Replacements in an antibody Fv designed against XisI

Target, the XisI protein from Bacteroidota: METVTEKTSRHQRIIVDYLKERSAIKHANLPDCENMLVADTENHHYQLLTTGWAPDRFIHSITFHLDIAPDGKIWIRANWTDTDIAQKLVERGVAKSDIVLGFYPDYMREESEYAVC

Starting antibody Fv: VH: EVQLQQSGAELVRPGASVKLSCTTSGFGTLNFIIHWVKQRPEQGLEWIGRLPKIYGMKKYDPKFQGKATITVDTSSNTAYLHLSSLTSEDTAVYYCDGSDQSFTMSYWGPGTSVTVSS VL: DIVMTQSPSSLTVTTGEKVTMTCKSSQSLYSKSSGRNDLTWYQQKPGQSPKLLIYWASNRHSGVPDRFTGSGSGTDFTLSISGVQAEDLAVYYCQNSYGSIQTFGAGTKLELK

Modelled complex:
């Protein structure tokens, strides 16, 4: 039986591995930008951000923000991409009942196969 | 410069079906929810339903259940509204609206006129 | 379903006058989690698509003139236009953006004398 601590460690590894893979993807139209994983492994806040110069402006934006709650569930706080990150986590072994689409209101979460809270 | 482009006017017979398209551009990395809205001649707006681009959580107003089907092709950024078993009550302009989940941003297409004529 | 009731159905005013129109919902649109009222106002000028005017009951969308003011909470909402201008001729719709079914009111038509 998996403890909350074991679940949290497993979820952290999955999140960090995925975000590292994602950070390696280069955008041809943004050659002077880089993608960064920012991880607070103590309080379980994980972000992927893009920063640098585009041709006409400076960019500093968060593309993903995931938290691990004290119960070990993964809260997706932000997703500014067209990637279904929840499904990517499921493919990597996260149960749907351990994922919350935190950027949607409760009534939309109830319409999903993921956890409401 | 977010833009929504909608397919051209349709003249169709009663009992036929029609498939309307709404292509989005300029959203960048933003994910919007596509809503479909009906407006009969000289009438108000009626919400048909919505479909987020991802996560598959579509919803319809019950009065359009069985009449309308909303789909999306993420590779072409195109949403579709399929209307079946057309009657004169389906004669209307059909809008697509791209909005976030909190409606702090909302971008409307130009509308597609559907005329059902016997 | 949340029923949205707008009144009056039409208004005829002179340029420069203040107008007030109401939108009433059959249940509260106040979200405890966000502290906001999920009520949206749209403007539809003749022959045009609707445009976002007010979100969260009182927040003007970018580019909306200061003469437009949204107010209210819970079930009772008001849109006011101070100093109506010719370009404000339109139908104004409220929409429930709180519930799963995001219904519109029937609209208030603004006309000039």
């Amino acid at each position: 039986m998996e403890t909350v601590t074991e679940k949290t460690s497993r979820h952290q590894r999955i999140i960090v591995d995925y975000l590292k893979e994602r950070s390696a993807i280069k955008h041809a139209n943004l050659p002077d930008c880089e993608n960064m994983l920012v991880a607070d492994t103590e309080n379980h806040h994980y972000q992927l951000l893009t920063t640098g110069w585009a041709p006409d402006r400076f960019i500093h934006s968060i593309t993903f923000h995931l938290d691990i709650a004290p119960d070990g569930k993964i809260w997706i706080r932000a997703n500014w991409t067209d990637t279904d990150i929840a499904q990517k986590l499921v493919e990597r072994g996260v149960a749907k009942s351990d994922i919350v689409l935190g950027f949607y209101p409760d009534y939309m979460r109830e319409e999903s196969e993921y956890a409401v809270c | 410069e977010v833009q929504l482009q909608q397919s051209g006017a349709e003249l169709v017979r009663p009992g036929a079906s029609v498939k309307l398209s709404c292509t989005t551009s300029g959203f960048g990395t933003l994910n919007f929810i596509i809503h479909w809205v009906k407006q009969r001649p000289e009438q108000g707006l009626e919400w048909i339903g919505r479909l987020p681009k991802i996560y598959g959580m579509k919803k319809y107003d019950p009065k359009f259940q069985g009449k309308a089907t909303i789909t999306v092709d993420t590779s072409s950024n195109t949403a579709y509204l399929h209307l079946s078993s057309l009657t004169s009550e389906d004669t209307a302009v059909y809008y697509c609206d791209g909005s976030d989940q909190s409606f702090t941003m909302s971008y409307w297409g130009p509308g597609t006129s559907v005329t059902v004529s016997s | 379903d949340i029923v949205m009731t707008q009144s009056p159905s039409s208004l005829t005013v002179t340029t420069g006058e203040k107008v007030t129109m109401t939108c009433k919902s059959s249940q509260s649109l106040y979200s405890k989690s966000s502290g906001r009222n999920d009520l949206t106002w749209y403007q539809q000028k003749p022959g045009q698509s609707p445009k976002l005017l007010i979100y969260w009951a009182s927040n003007r969308h970018s580019g909306v003139p200061d003469r437009f003011t949204g107010s209210g909470s819970g079930t009772d909402f008001t849109l006011s236009i101070s100093g109506v201008q010719a370009e404000d001729l339109a139908v104004y719709y409220c929409q429930n953006s709180y519930g799963s079914i995001q219904t519109f009111g029937a609209g208030t038509k603004l006309e000039l004398k």

The site lay mainly on two stretches of the target, Asn79 to Ala86 and Leu101 to Ser112. It combined aromatic and nonpolar side chains (Trp80, Leu101, Phe103, Tyr104, Pro105, Tyr107, Met108) with acidic ones (Asp82, Asp84, Asp106, Glu111). The heavy chain made most of the starting contacts, while the light-chain CDR3 met target Tyr107 and Glu111.

All structures and outcomes here were computed, and none was measured in an experiment. Residues are numbered sequentially along each chain, not by an antibody convention. Each variant was compared with the parent sequence, meaning the best design up to that point.

Variant 1. When heavy-chain arginine 50 to methionine and isoleucine 54 to glutamine were put into the binder, predicted affinity fell. In the parent sequence, CDR2 residue Arg50 formed a salt bridge with target Glu111, and Ile54 only grazed target Asn79 and Asp82 to Asp84. The variant could not be placed reliably on the target. Losing the charge pair was a plausible cause, but the replacements were not separated, and neither was kept.

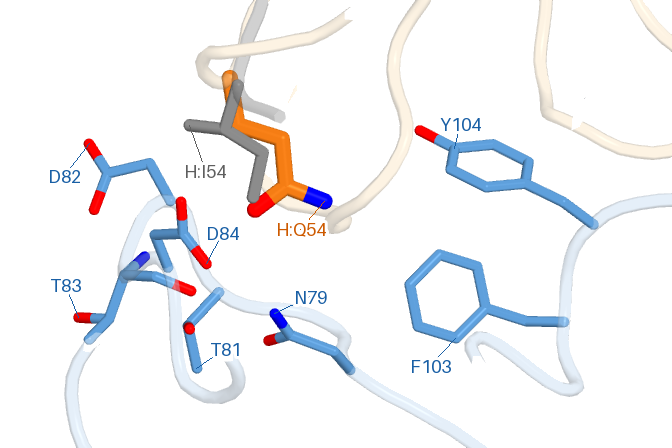
Heavy-chain isoleucine 54 to glutamine, overlaid on the earlier design's pose near target Asn79 and Thr81 to Asp84, with the old side chain gray, the new one orange and target residues blue. Each close-up shows one of several predicted models, with close polar atoms joined by dashes; the text follows the consensus of the predictions, so the two can differ.

Variant 2. Predicted binding under light-chain tyrosine 98 to glycine was improved. This CDR3 position made only glancing contact with target Tyr107 before and after, and light-chain Ser100 lost its packing against that ring. The contacts did not explain the gain, though shedding a bulky side chain may have let the loop settle more easily. This became the parent sequence.

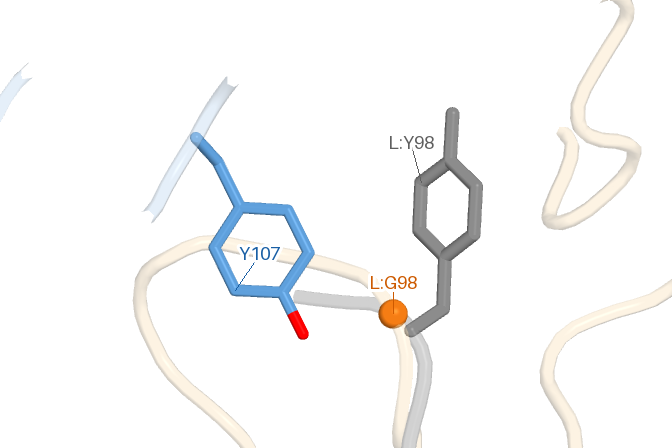
Light-chain tyrosine 98 to glycine, with target Tyr107.

Variant 3. With light-chain serine 33 changed to lysine, binding was expected to be comparable. The CDR1 serine had no lasting contact with the target, whereas the longer, positive lysine formed a salt bridge with target Asp106. Charge pairs at the edge of an interface often barely repay the water they displace, which may have applied here. The parent sequence stayed.

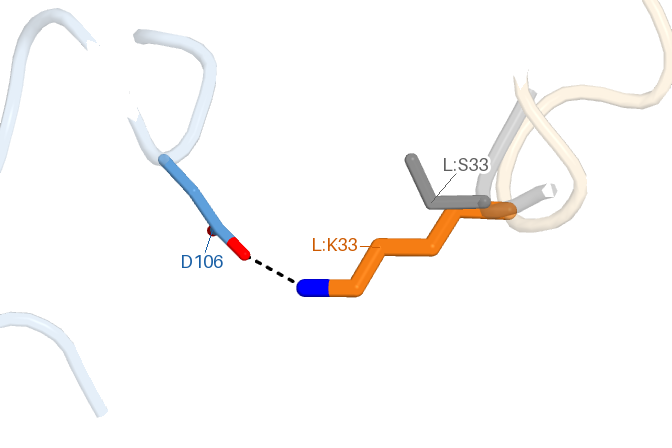
Light-chain serine 33 to lysine, with target Asp106.

Variant 4. Heavy-chain isoleucine 33 to leucine, arginine 50 to methionine and tyrosine 55 to aspartate were together flagged as probably far looser than the parent sequence. Ile33 had rested against target Met108, and Arg50 had lain against Tyr107 and Met108 while pairing with Glu111. Tyr55, in CDR2, had hydrogen-bonded to target Asn79 and contacted Asp84, Ala86, Leu101, Phe103 and Tyr104. No dependable binding arrangement emerged. Removing a salt bridge and bringing a negative charge near target Asp84 could both have contributed, and the set was dropped.

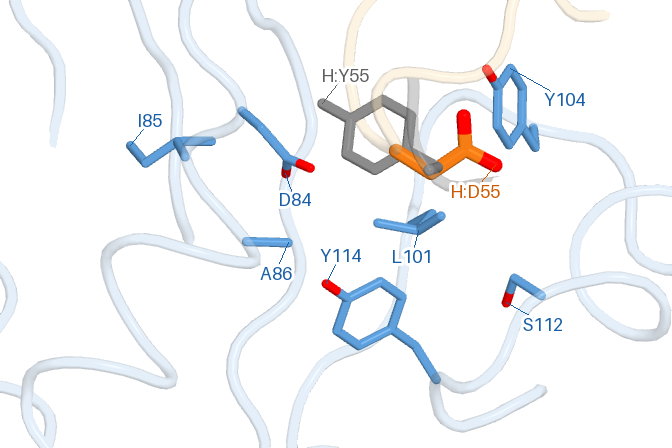
Heavy-chain tyrosine 55 to aspartate, with target Asp84, Leu101 and Tyr104 among the residues drawn.

Variant 5. When light-chain serine 33 to lysine, glycine 99 to threonine and glutamine 102 to histidine went in together, predicted affinity rose. Lys33 lay against target Asp106 and paired with its charge, while position 99 still only brushed Tyr107. At CDR3 position 102, a hydrogen bond to target Tyr107 gave way to packing by the histidine ring. Heavy-chain Gln101 gained contact with target Phe103, and heavy-chain Lys53 lost its salt bridge to Asp82. Since Lys33 alone had been neutral, the CDR3 replacements probably mattered, but neither could be credited separately. All three were carried forward.

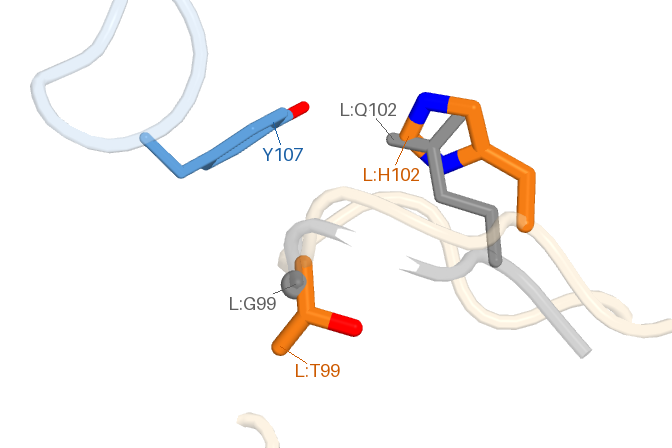
Light-chain glutamine 102 to histidine and glycine 99 to threonine, with target Tyr107.

Variant 6. Modelled binding under heavy-chain isoleucine 54 to leucine and methionine 57 to isoleucine was improved. In CDR2, position 54 shifted its contact from target Asp84 to Asp82 and Thr83. Ile57 retained the methionine's contacts with target Tyr104, Glu111 and Ser112 but gave up Leu101 and Met108. Heavy-chain Thr29 also came to rest against target Trp80. The pair may have seated the loop better, perhaps helped by isoleucine being less flexible than methionine. Both entered the parent sequence.

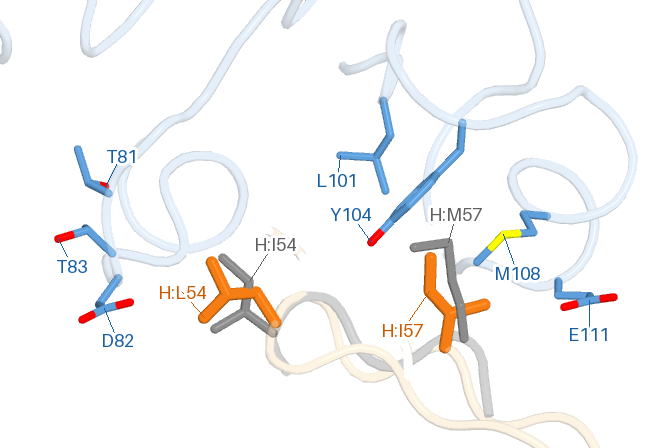
Heavy-chain methionine 57 to isoleucine and isoleucine 54 to leucine, with target Asp82, Thr83, Tyr104 and Glu111 among the residues drawn.

Variant 7. If heavy-chain glutamine 101 was changed to histidine, binding was predicted to be poorer. The CDR3 glutamine had hydrogen-bonded to the backbone of target Phe103 and nestled against Phe103, Tyr104 and Pro105. Histidine kept the bond and the last two contacts but no longer packed against Phe103. A rigid ring may have suited this spot less well than a flexible amide, and glutamine was retained.

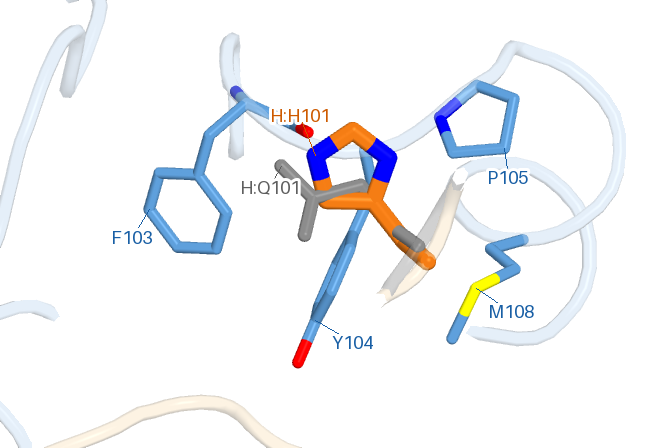
Heavy-chain glutamine 101 to histidine, with target Phe103, Tyr104, Pro105 and Met108.

Variant 8. Heavy-chain lysine 58 to leucine with glutamine 101 to histidine was flagged as probably looser than the parent sequence. Position 58, in CDR2, did not engage the target with either side chain. His101 again held the backbone bond while losing its packing against target Phe103, so the histidine could have accounted for the decline. Neither was kept.

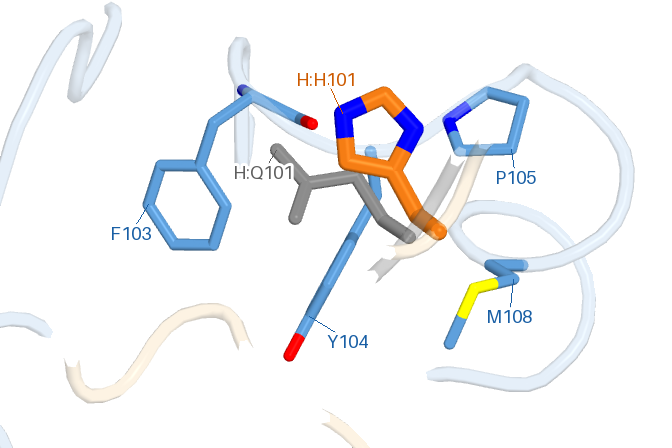
Heavy-chain glutamine 101 to histidine, with target Phe103 to Pro105 and Met108.

Variant 9. When light-chain lysine 32 to serine was introduced, predicted affinity held. Unlike neighbouring Lys33, this CDR1 position made no sustained contact with the target in either form, so its charge appeared dispensable. The parent sequence was unchanged.

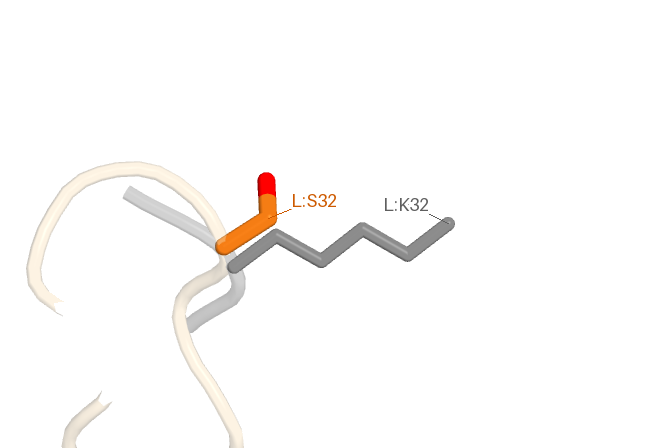
Light-chain lysine 32 to serine, with no target residue near enough to draw.

Variant 10. Predicted binding under heavy-chain lysine 53 to glycine and tyrosine 55 to arginine was severely impaired. Lys53 paired with target Asp82 in the current parent sequence, whereas glycine merely skimmed Tyr104. Arg55 formed a salt bridge with target Asp84 but lost the tyrosine's bond to Asn79 and its contacts with Ala86, Leu101, Phe103 and Tyr104. Heavy-chain Ile57 also parted from Tyr104. A charge may have been unwelcome beside this largely nonpolar patch, or glycine may have loosened the loop. Both were discarded.

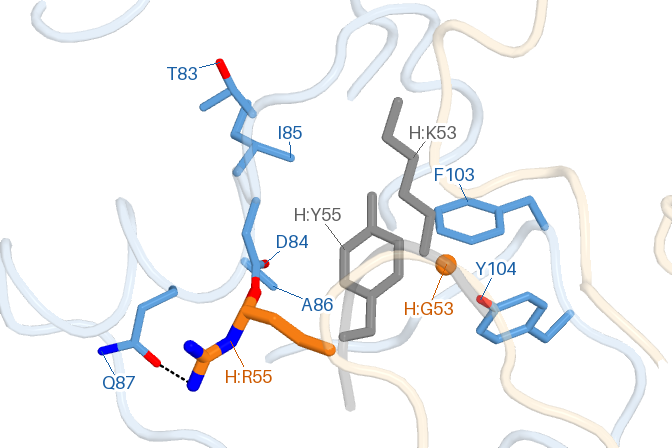
Heavy-chain tyrosine 55 to arginine and lysine 53 to glycine, with target Thr83 to Gln87, Phe103 and Tyr104.

Variant 11. With heavy-chain glutamine 101 to histidine, light-chain lysine 32 to serine and light-chain serine 34 to threonine, binding was expected to be poorer. Neither light-chain position held a contact with the target before or after. His101 preserved the bond to the target Phe103 backbone but packed only against Pro105. Given its effect alone, it was the likeliest cause, and nothing was carried forward.

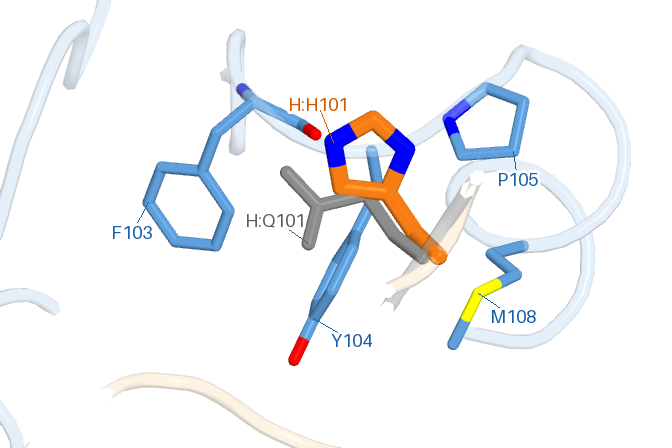
Heavy-chain glutamine 101 to histidine, shown beside target Phe103, Tyr104, Pro105 and Met108.

Variant 12. Light-chain histidine 102 to isoleucine was flagged as probably much looser than the parent sequence. Histidine had lain against target Tyr107, but isoleucine found no stable contact. Heavy-chain Thr29 and Gln101 also lost their packing against target Trp80 and Tyr104, respectively. Both glutamine and histidine had engaged Tyr107, suggesting that it needed a partner with a flat, polar group, which isoleucine lacks. Histidine stayed.

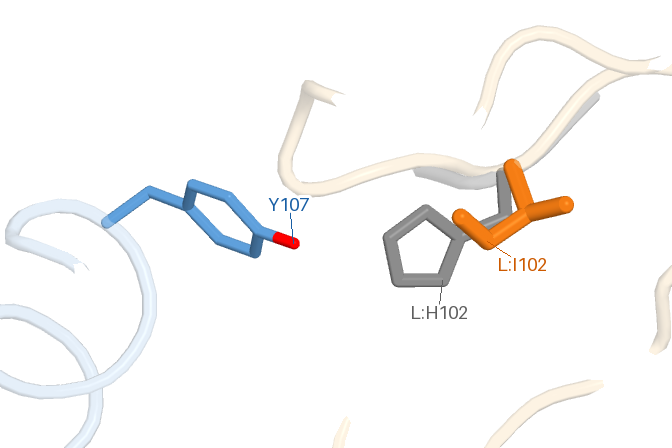
Light-chain histidine 102 to isoleucine, with target Tyr107.

Variant 13. When heavy-chain tyrosine 55 to threonine was put in, predicted affinity held. Threonine gave up most of the tyrosine's contacts, but it hydrogen-bonded to target Tyr104 and sat against it. Heavy-chain Leu54 picked up target Asn79 and Phe103 while leaving Asp82, and heavy-chain Thr29 and Ile57 lost their packing against Trp80 and Tyr104, respectively. The loop apparently compensated for a small, neutral side chain, so losing the ring was unlikely by itself to explain variants 4 and 10. The parent sequence kept tyrosine.

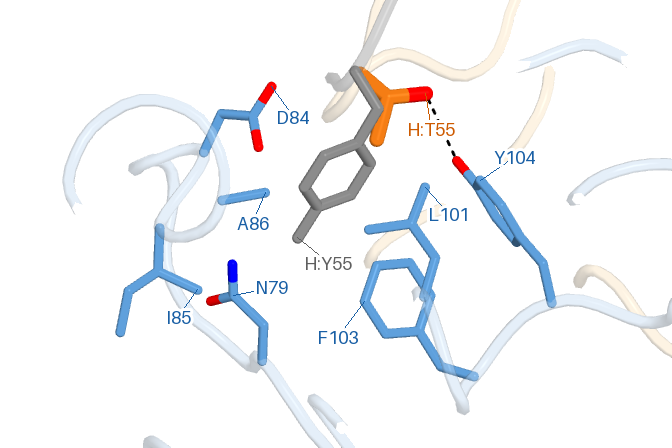
Heavy-chain tyrosine 55 to threonine, with target Asn79, Phe103 and Tyr104 among the residues drawn.

Variant 14. Computed binding under light-chain leucine 39 to valine and serine 97 to threonine was preserved. Position 39, in CDR1, did not engage the target, and position 97, in CDR3, remained in marginal contact with target Tyr107. These conservative replacements seemed too peripheral to matter and were not adopted.

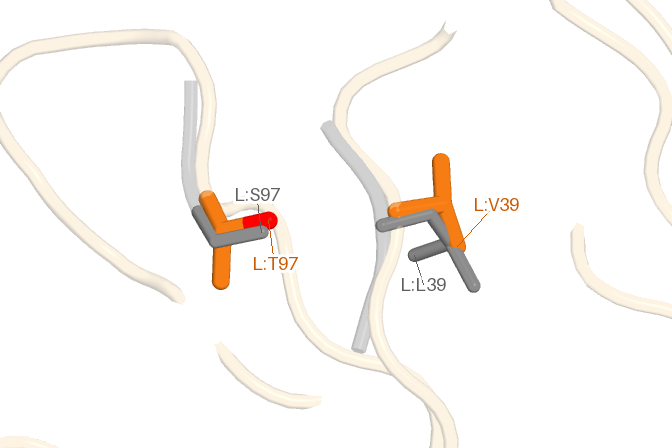
Light-chain serine 97 to threonine and leucine 39 to valine, with no target residue near enough to draw.

Variant 15. If heavy-chain lysine 53 to methionine and glutamine 101 to histidine were made, binding was predicted to be poorer. Met53 lost the salt bridge to target Asp82 and gained nothing, though the histidine's known effect obscured what that cost. This time His101 kept all the glutamine's contacts, so lost packing could not explain every decline involving it. The parent sequence stood.

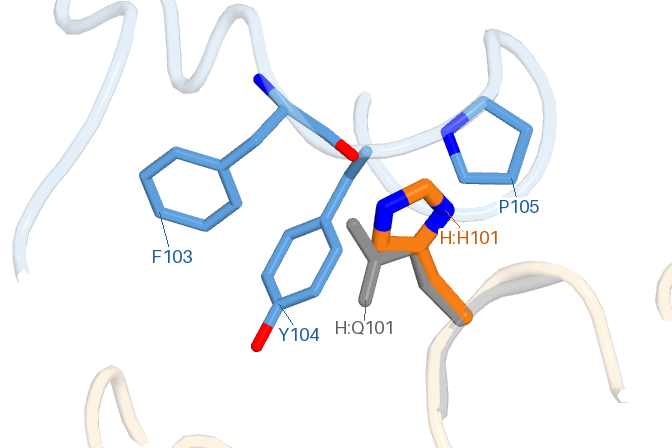
Heavy-chain glutamine 101 to histidine, with target Phe103, Tyr104 and Pro105.

The best design overall was variant 6, with a confidently modelled interface and predicted binding far better than at the start. It carried heavy-chain Leu54 and Ile57 and light-chain Lys33, Gly98, Thr99 and His102.

Final sequence: VH: EVQLQQSGAELVRPGASVKLSCTTSGFGTLNFIIHWVKQRPEQGLEWIGRLPKLYGIKKYDPKFQGKATITVDTSSNTAYLHLSSLTSEDTAVYYCDGSDQSFTMSYWGPGTSVTVSS VL: DIVMTQSPSSLTVTTGEKVTMTCKSSQSLYSKKSGRNDLTWYQQKPGQSPKLLIYWASNRHSGVPDRFTGSGSGTDFTLSISGVQAEDLAVYYCQNSGTSIHTFGAGTKLELK

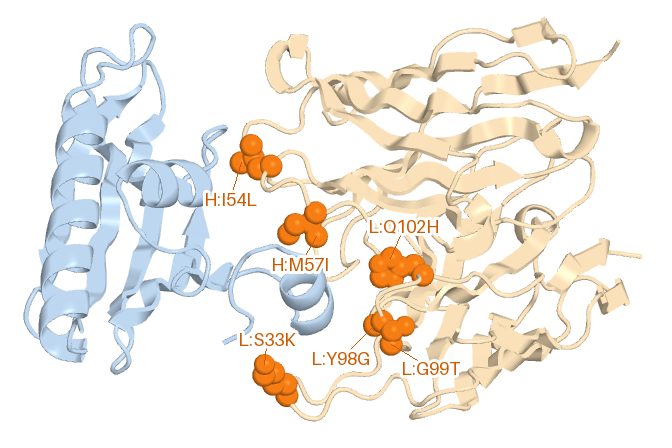
The final complex, with the target pale blue, the binder pale orange and side chains that differ from the start as orange spheres.

The predictions favored a binder that covered target Phe103 to Met108 with uncharged side chains and met the surrounding acids with positive ones. The clearest preferences were heavy-chain Gln101 over histidine at the Phe103 backbone, light-chain His102 over isoleucine against Tyr107, and glycine over tyrosine at light-chain 98. Heavy-chain Leu54 and Ile57 were favored as a pair, while heavy-chain Thr29 and Leu30 covered target Trp80 and Ile33 met Met108. Heavy-chain 55 accepted neutral tyrosine or threonine, and charged residues there looked best avoided, although they were tried only alongside other replacements.

The same caveat applied to keeping heavy-chain Arg50 opposite target Glu111 and Lys53 opposite Asp82. Light-chain Lys33 reached target Asp106 but ended up near the like-charged Arg109, and alone it brought no predicted gain. Replacements at positions that did not engage the target showed no predicted benefit, and an added salt bridge was not enough to make a better design.